# Reading an antibody interface with Immunity protein 68

The target is Immunity protein 68, from Bacillales: MLKRKWEKNMYISKWWGDLIGGSDDSLALVDYLEQLDSTNVTLNQILKDLGLDVLLSEGDLKSGGSIGFDIKNANGTFRAELDIACSALIDLSAIVLESQKSGYVDLHDLDEDRKSRKLYIDASEEKRNLLRDELYKFSRDPLAYELAELVPVDDMKELAEKEKMIADELAPLS

The starting binder is an antibody Fv: VH: EVQLVESGGGLVQPGGSLRLSCEASEIALSFSSMNWVRQAPGKGLEWVSIIQPRGKTYYADSVKGRFTISRDNSKNTMYLQMNSLRAEDTAVYYCARLHWTDYFDFWGQGTLVTVSS VL: QSVLTQPPSVSAAPGQKVTISCSGSSSNIGDNYVSWYQQLPGTAPKLLIYDNNKRPSGIPDRFSGSKSGTSATLGITGLQTGDEADYYCGTFDDSLDAYVFGGGTKLTVL

Co-folded model of the target and the binder:
Amino acid sequence: MLKRKWEKNMYISKWWGDLIGGSDDSLALVDYLEQLDSTNVTLNQILKDLGLDVLLSEGDLKSGGSIGFDIKNANGTFRAELDIACSALIDLSAIVLESQKSGYVDLHDLDEDRKSRKLYIDASEEKRNLLRDELYKFSRDPLAYELAELVPVDDMKELAEKEKMIADELAPLS
Amino acid sequence: EVQLVESGGGLVQPGGSLRLSCEASEIALSFSSMNWVRQAPGKGLEWVSIIQPRGKTYYADSVKGRFTISRDNSKNTMYLQMNSLRAEDTAVYYCARLHWTDYFDFWGQGTLVTVSS
Amino acid sequence: QSVLTQPPSVSAAPGQKVTISCSGSSSNIGDNYVSWYQQLPGTAPKLLIYDNNKRPSGIPDRFSGSKSGTSATLGITGLQTGDEADYYCGTFDDSLDAYVFGGGTKLTVL
């Protein structure tokens, strides 16, 4: 079907499938999740596997470029790439929110071409706060990010609104 | 500002083939649903084909099996391969971006395809 | 024939108001957002109205859109000679699994 009309089985379905979850980087992120050996994973391990932990601690998501990582499967090791680091972080934050709200995230719900597989993501308060703070930085000044060179201005404003909502729910401020 | 530039139009005989290109700037194909929309001389607009992020493609019934939409993200360029061309395919072909709430907010200038003996 | 029906032409004097209708069905206008496009002579179409009644940046508020049931209407007030163009409605059709346009309306400013 050209237009997805219904069959939204996720809490995040109200955001997922356009700029959030609807890009080529979203496919690469789902490929990464599909290759995990275990259905139980920590957010910290995901950040490390994607190289986002280093970028968050030492770098700057505003000027972030591509991030390369290895995927292992039965056919060997393959190099995968996330073209825009901040877009990957936004997609990951939505996925973590889904796991928190529903207790899991199903790969089939992220991408209809995948087999059903439920992942249970353990996200510490510290790591959820890290994601929230980065989403707030984006929402305050979305046009300062490299992604704004790839996405029209009005789309960036819409994205900023959506990810502020995700940030608010991911780790509410006291 | 977003720019979409079509090329590759020309004169071709019925049954022939032609490939159109649309080069995008200030908008990446990895984040955009890109389309071909055509307009026969003196006629209205007709949607032809879409390629979505992640490479999903769809076609109007009038072109299914004859036209193939594709993209090359490294060149930020979309293509329309047109085979088995017919006189009724004669049109200006526009490259256009479809927003996810179903409106075309960016358009190219168009490229003319003429199918005539 | 177009899935969406528009009058072939409308006309009015400078400064006046016109409306352009777009008639469809429950599988298109009834269930989906309507957009309007302006095509000036010899140019590509340009988005005029989206989401039934919203204007993109740079479109003056004398252009308006509305939707009721299976019909949509474009309104233009304060007509100018530069408004002479073809106007198209557009929407997604659930039954066709395709985007559809109206047949177009030629606006003449006399």

The site has three main parts. The target's N-terminus offers hydrophobic L2 beside basic K3, R4 and K5. A central patch surrounds target S23 and D24, and a third runs from target L147 to E158. Numbering is sequential along each chain and follows no antibody scheme.

Every structure and outcome here is a computer prediction, with nothing measured in a lab. Each trial applies script-chosen mutations to the baseline, the best design so far.

## Trial 1

Q: Would heavy-chain A28V + light-chain N32D + light-chain F92L outcompete the starting design?

A: No, it is predicted to lose badly. In the baseline, heavy-chain A28 sits against target L150, light-chain N32 hydrogen-bonds to target K3 and K5, and light-chain F92 rests on target L2 and K3. The variant cannot be placed reliably, so contacts cannot identify a culprit.

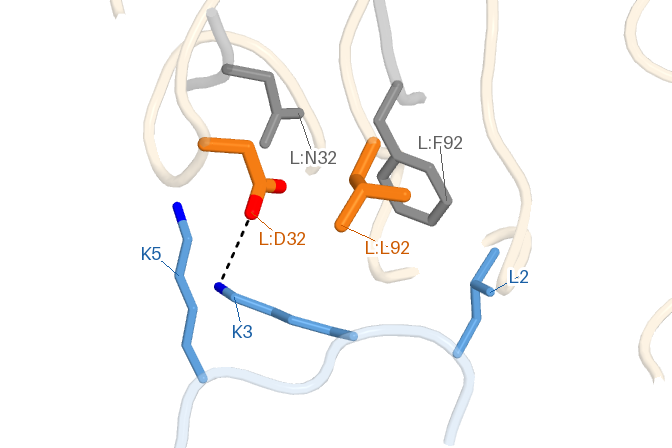
Light-chain F92L + N32D near target L2, K3 and K5, with old side chains gray, new ones orange and target residues blue. These views use one predicted model apiece and draw its polar contacts as dashes; a bond that most other predictions lack is treated as absent in the text.

## Trial 2

Q: Is heavy-chain E26K + light-chain F92L + light-chain Y99W affinity-enhancing, affinity-reducing or neutral?

A: Affinity-enhancing, by prediction, and all three mutations join the baseline. Heavy-chain K26 only grazes the target, but its positive charge may suit nearby target E149. Light-chain L92 keeps the packing against target L2 and K3, while light-chain W99 just reaches target L2. Target K3 switches its salt bridge from heavy-chain D102 to light-chain D94. No single mutation can claim the gain.

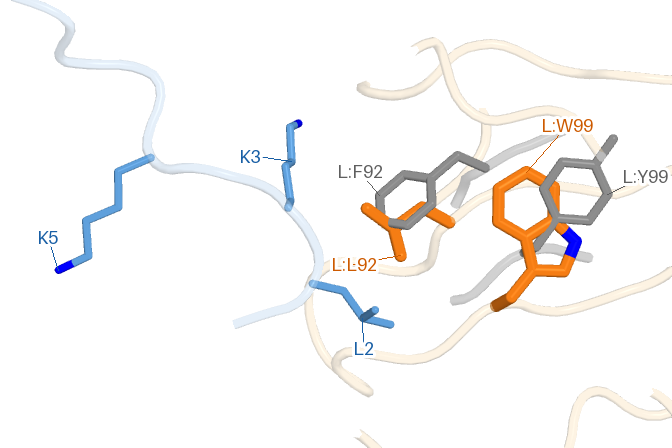
Light-chain F92L + Y99W near target L2, K3 and K5.

## Trial 3

Q: True or false: heavy-chain R97S + light-chain D31E + light-chain W99Y would cost some binding.

A: True, and the predicted loss is large. No dependable pose emerges. Serine cannot reproduce heavy-chain R97's salt bridge from CDR-H3 to target D155, a plausible cause, though the light-chain mutations near target L2 and K3 may contribute.

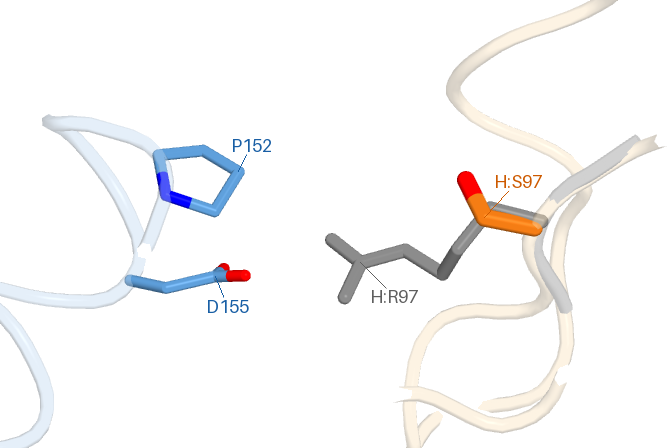
Heavy-chain R97S beside target P152 and D155.

## Trial 4

Q: Would heavy-chain I50T + heavy-chain R54T + light-chain L92I beat the baseline?

A: No, it is expected to lose. In CDR-H2, heavy-chain T50 still meets target L2, but heavy-chain T54 loses the salt bridge to target D111 and the backbone hydrogen bond to target D24. Heavy-chain S30 also lets go of that aspartate, and light-chain I92 slips off target L2. Any of these could matter.

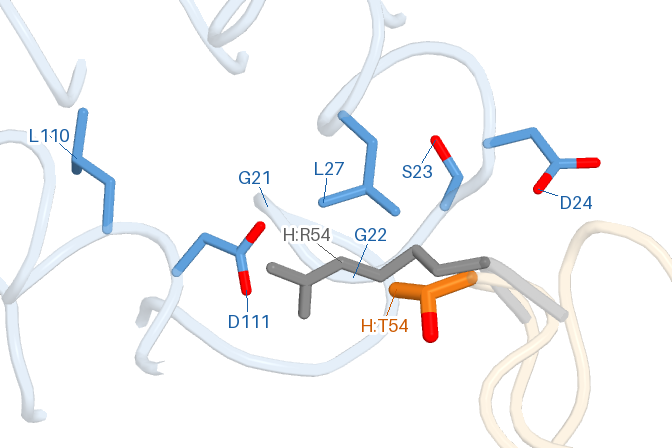
Heavy-chain R54T among target G22, D24, L27 and D111.

## Trial 5

Q: Does heavy-chain K26E + heavy-chain W100P + light-chain L92F raise, lower or preserve affinity?

A: It lowers predicted affinity. Proline at heavy-chain 100 still touches target D18 and L19 but lacks tryptophan's reach to target E158. The other mutations restore starting residues, and target K3 loses its bonds to light-chain D31 and D94. The effects cannot be separated.

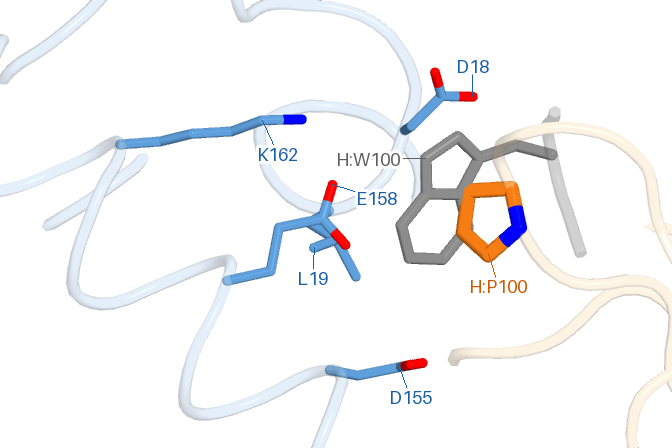
Heavy-chain W100P near target D18, L19 and E158.

## Trial 6

Q: True or false: heavy-chain I50Y would weaken binding.

A: True, modelled binding drops. Both side chains contact target L2, but light-chain D31 loses its backbone hydrogen bond to target K3. The bulkier ring may nudge the target's N-terminus out of place.

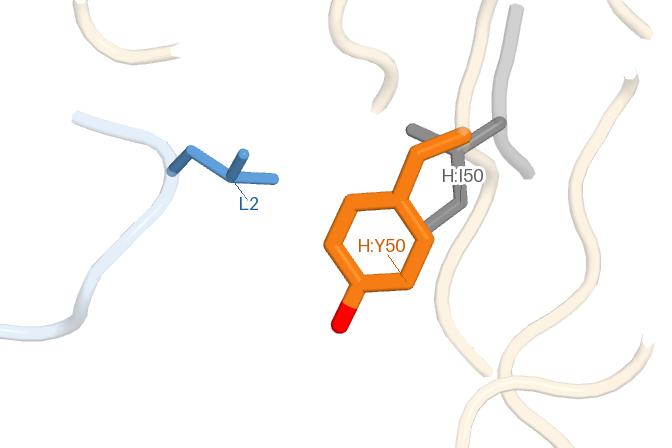
Heavy-chain I50Y beside target L2.

## Trial 7

Q: Would heavy-chain A28S + R54G outcompete the baseline?

A: Yes, it is predicted to win, and both mutations carry forward. Heavy-chain S28 keeps alanine's packing and backbone hydrogen bond with target L150. Heavy-chain G54 gives up target L27 and D111 yet, unlike threonine in trial 4, keeps its backbone bond to target D24. That bond may matter more than the salt bridge, although no new contact explains the gain.

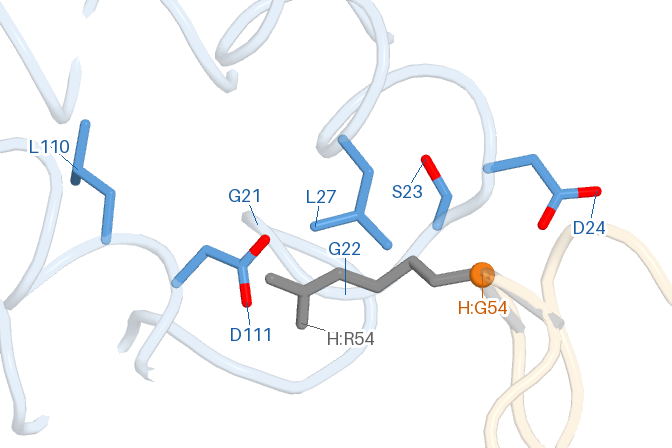
Heavy-chain R54G among target D24, L27 and D111.

## Trial 8

Q: How would you classify heavy-chain S30I + K56H + Y58H: enhancing, reducing or neutral?

A: It is computed to reduce affinity. Heavy-chain I30 preserves the contacts with target D24. However, the shorter, mostly neutral heavy-chain H56 loses the salt bridges to target E112 and D113. Heavy-chain H58 also drops tyrosine's hydrogen bond to target M1 and its contact with target L2.

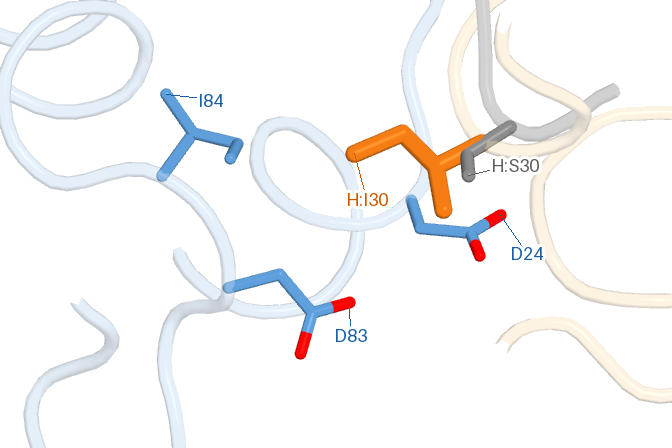
Heavy-chain S30I near target D24, D83 and I84.

## Trial 9

Q: True or false: heavy-chain G54A + heavy-chain R97I + light-chain D97N would sacrifice binding.

A: True, predicted binding falls sharply. In the baseline, these residues bond to target D24, D155 and L2, respectively. The variant's placement is too uncertain to read, but as in trial 3, removing heavy-chain R97 accompanies a large loss.

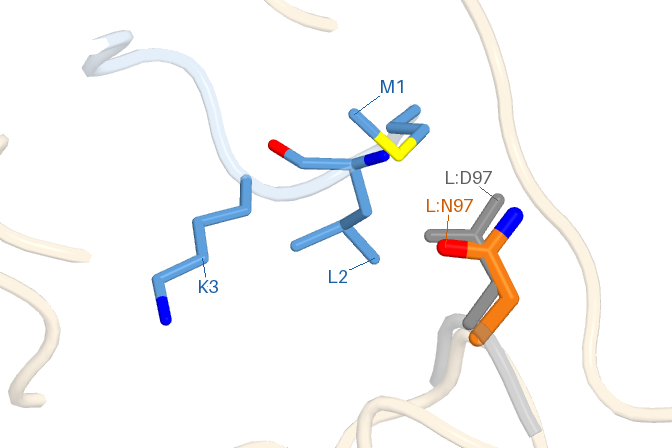
Light-chain D97N near target M1, L2 and K3, with the variant laid onto the baseline's pose.

## Trial 10

Q: Would heavy-chain Q52K + W100Y + F106L win against the baseline?

A: No, the prediction puts it behind. Heavy-chain K52 gains a hydrogen bond to the backbone of target L2, but heavy-chain Y100 loses target L19 and heavy-chain L106 loses target P152. Reduced hydrophobic packing in CDR-H3 may outweigh the new bond.

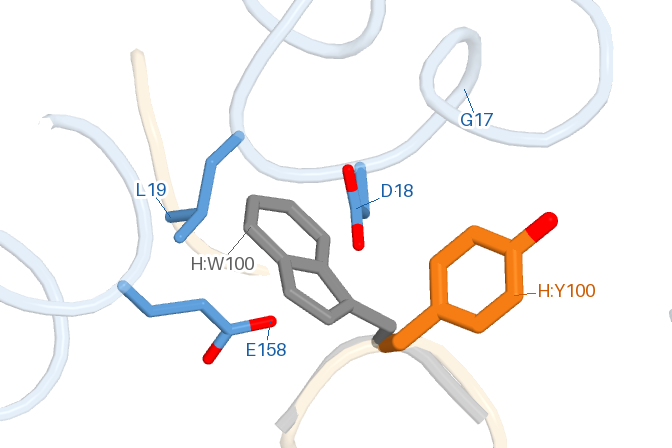
Heavy-chain W100Y near target D18, L19 and E158.

## Trial 11

Q: Is heavy-chain S30D + H99I affinity-enhancing, affinity-reducing or neutral?

A: Strongly affinity-reducing, by prediction. With no trustworthy pose, the reasons are inferred. Heavy-chain D30 would put a negative charge beside target D24, and isoleucine cannot make heavy-chain H99's hydrogen bond to target D155.

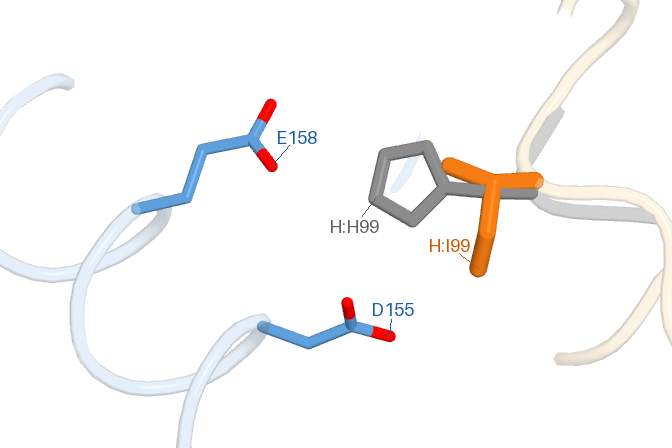
Heavy-chain H99I near target D155 and E158, with the variant laid onto the baseline's pose.

## Trial 12

Q: True or false: heavy-chain Y58D + light-chain D31I would loosen the binder's hold.

A: True, weaker binding is expected. Heavy-chain D58 still bonds to target M1 but loses the ring's packing against target L2. Light-chain I31 makes no lasting contact, and target K3 loses its bonds to light-chain N32 and D94. The hold on the target's N-terminus seems to suffer on both chains.

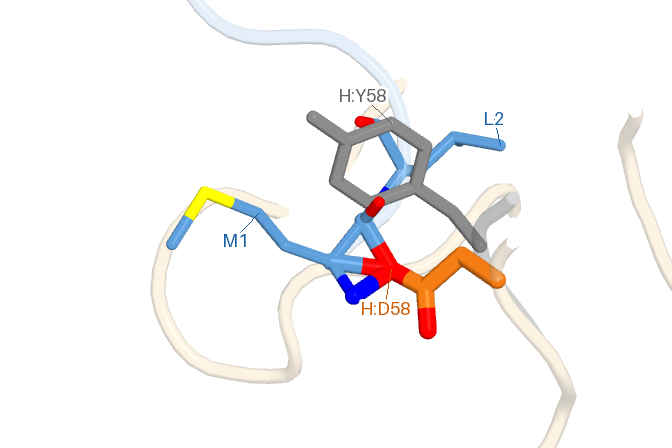
Heavy-chain Y58D beside target M1 and L2.

## Trial 13

Q: Would heavy-chain S28T outcompete the baseline?

A: No, it is predicted to lose. The contacts with target L150 survive, but nearby heavy-chain F31 comes away from target S87. A beta-branched side chain may shift CDR-H1, which would also fit the valine in trial 1.

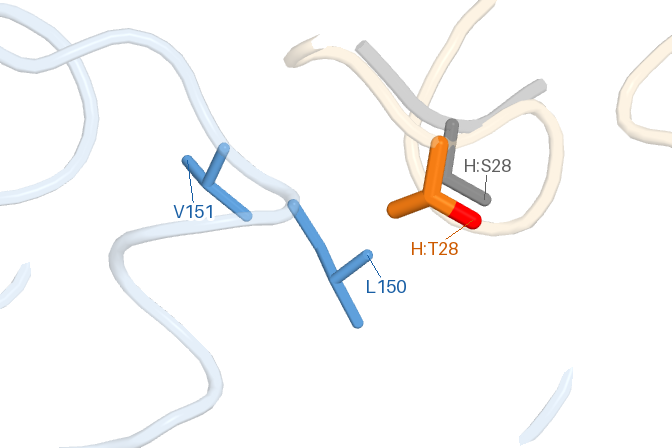
Heavy-chain S28T beside target L150 and V151.

## Trial 14

Q: Does heavy-chain S33D raise, lower or preserve affinity?

A: It raises predicted affinity and joins the baseline. Serine at this CDR-H1 position has no regular partner on the target, whereas aspartate forms a salt bridge with target R4. Heavy-chain W100 also settles against target R4 and G22. The new charge pair probably drives the gain.

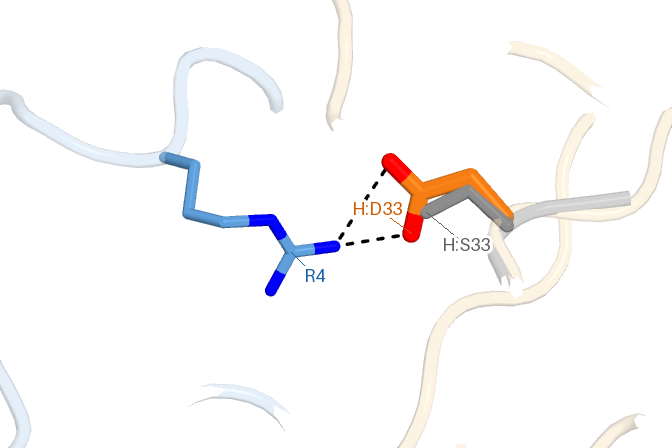
Heavy-chain S33D beside target R4.

## Trial 15

Q: True or false: heavy-chain P53K + Y58F would cost some binding.

A: True, and the computed cost is large. Heavy-chain K53 loses proline's contact with target S23. Heavy-chain F58 keeps its packing but has no hydroxyl to bond with target M1. CDR-H3 also loses contacts with target L2, R4 and G22, suggesting that the disturbance spreads.

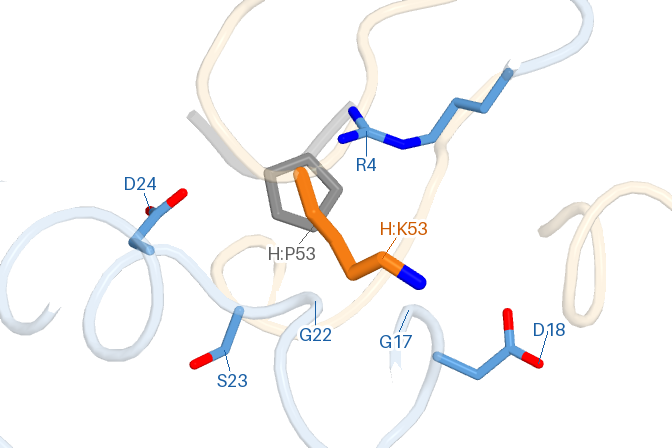
Heavy-chain P53K among target R4, G22, S23 and D24.

## What this target wants

The best design comes from trial 14 and carries heavy-chain E26K + A28S + S33D + R54G with light-chain F92L + Y99W. It is predicted to bind far better than the start, through a confidently modelled interface.

Its sequence is: VH: EVQLVESGGGLVQPGGSLRLSCEASKISLSFSDMNWVRQAPGKGLEWVSIIQPGGKTYYADSVKGRFTISRDNSKNTMYLQMNSLRAEDTAVYYCARLHWTDYFDFWGQGTLVTVSS VL: QSVLTQPPSVSAAPGQKVTISCSGSSSNIGDNYVSWYQQLPGTAPKLLIYDNNKRPSGIPDRFSGSKSGTSATLGITGLQTGDEADYYCGTLDDSLDAWVFGGGTKLTVL

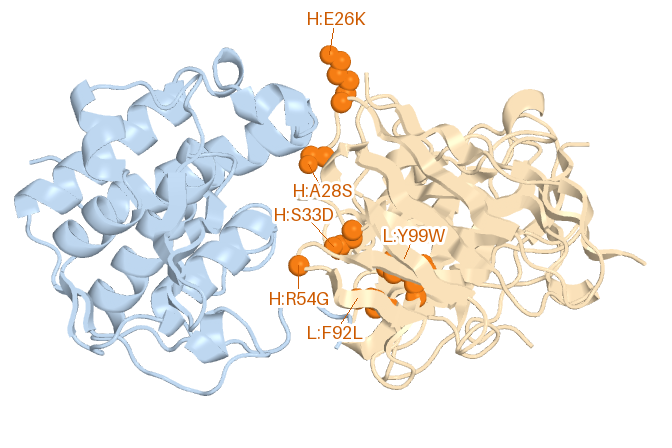
The final complex, with the target pale blue, the binder pale orange and side chains that differ from the start as orange spheres.

At the target's N-terminus, the predictions favor hydrophobic packing edged with acids. Heavy-chain W47, I50 and Y58 and light-chain L92 surround target L2, while light-chain D97 bonds to its backbone. Light-chain D94 and heavy-chain D33 pair with target K3 and R4.

In the middle, they favor backbone hydrogen bonds from heavy-chain S30 and G54 to target D24, with heavy-chain P53 alongside. The aromatic heavy-chain F31, W100 and F106 cover target I84, L19 and P152, respectively, and a small, unbranched residue at heavy-chain 28 suits target L150.

Opposite the target's acids, they favor positive charges: heavy-chain K26 for target E149, heavy-chain K56 for target E112 and D113, and heavy-chain R71 for target D24. Heavy-chain R97 pairs with target D155, helped by a hydrogen bond from heavy-chain H99.

The clearest things to avoid, each tested alone, are tyrosine at heavy-chain 50 and threonine at heavy-chain 28. Combined mutations give less certain predicted warnings against an acid at heavy-chain 30 and against replacing heavy-chain P53, K56, Y58, R97, H99 or W100.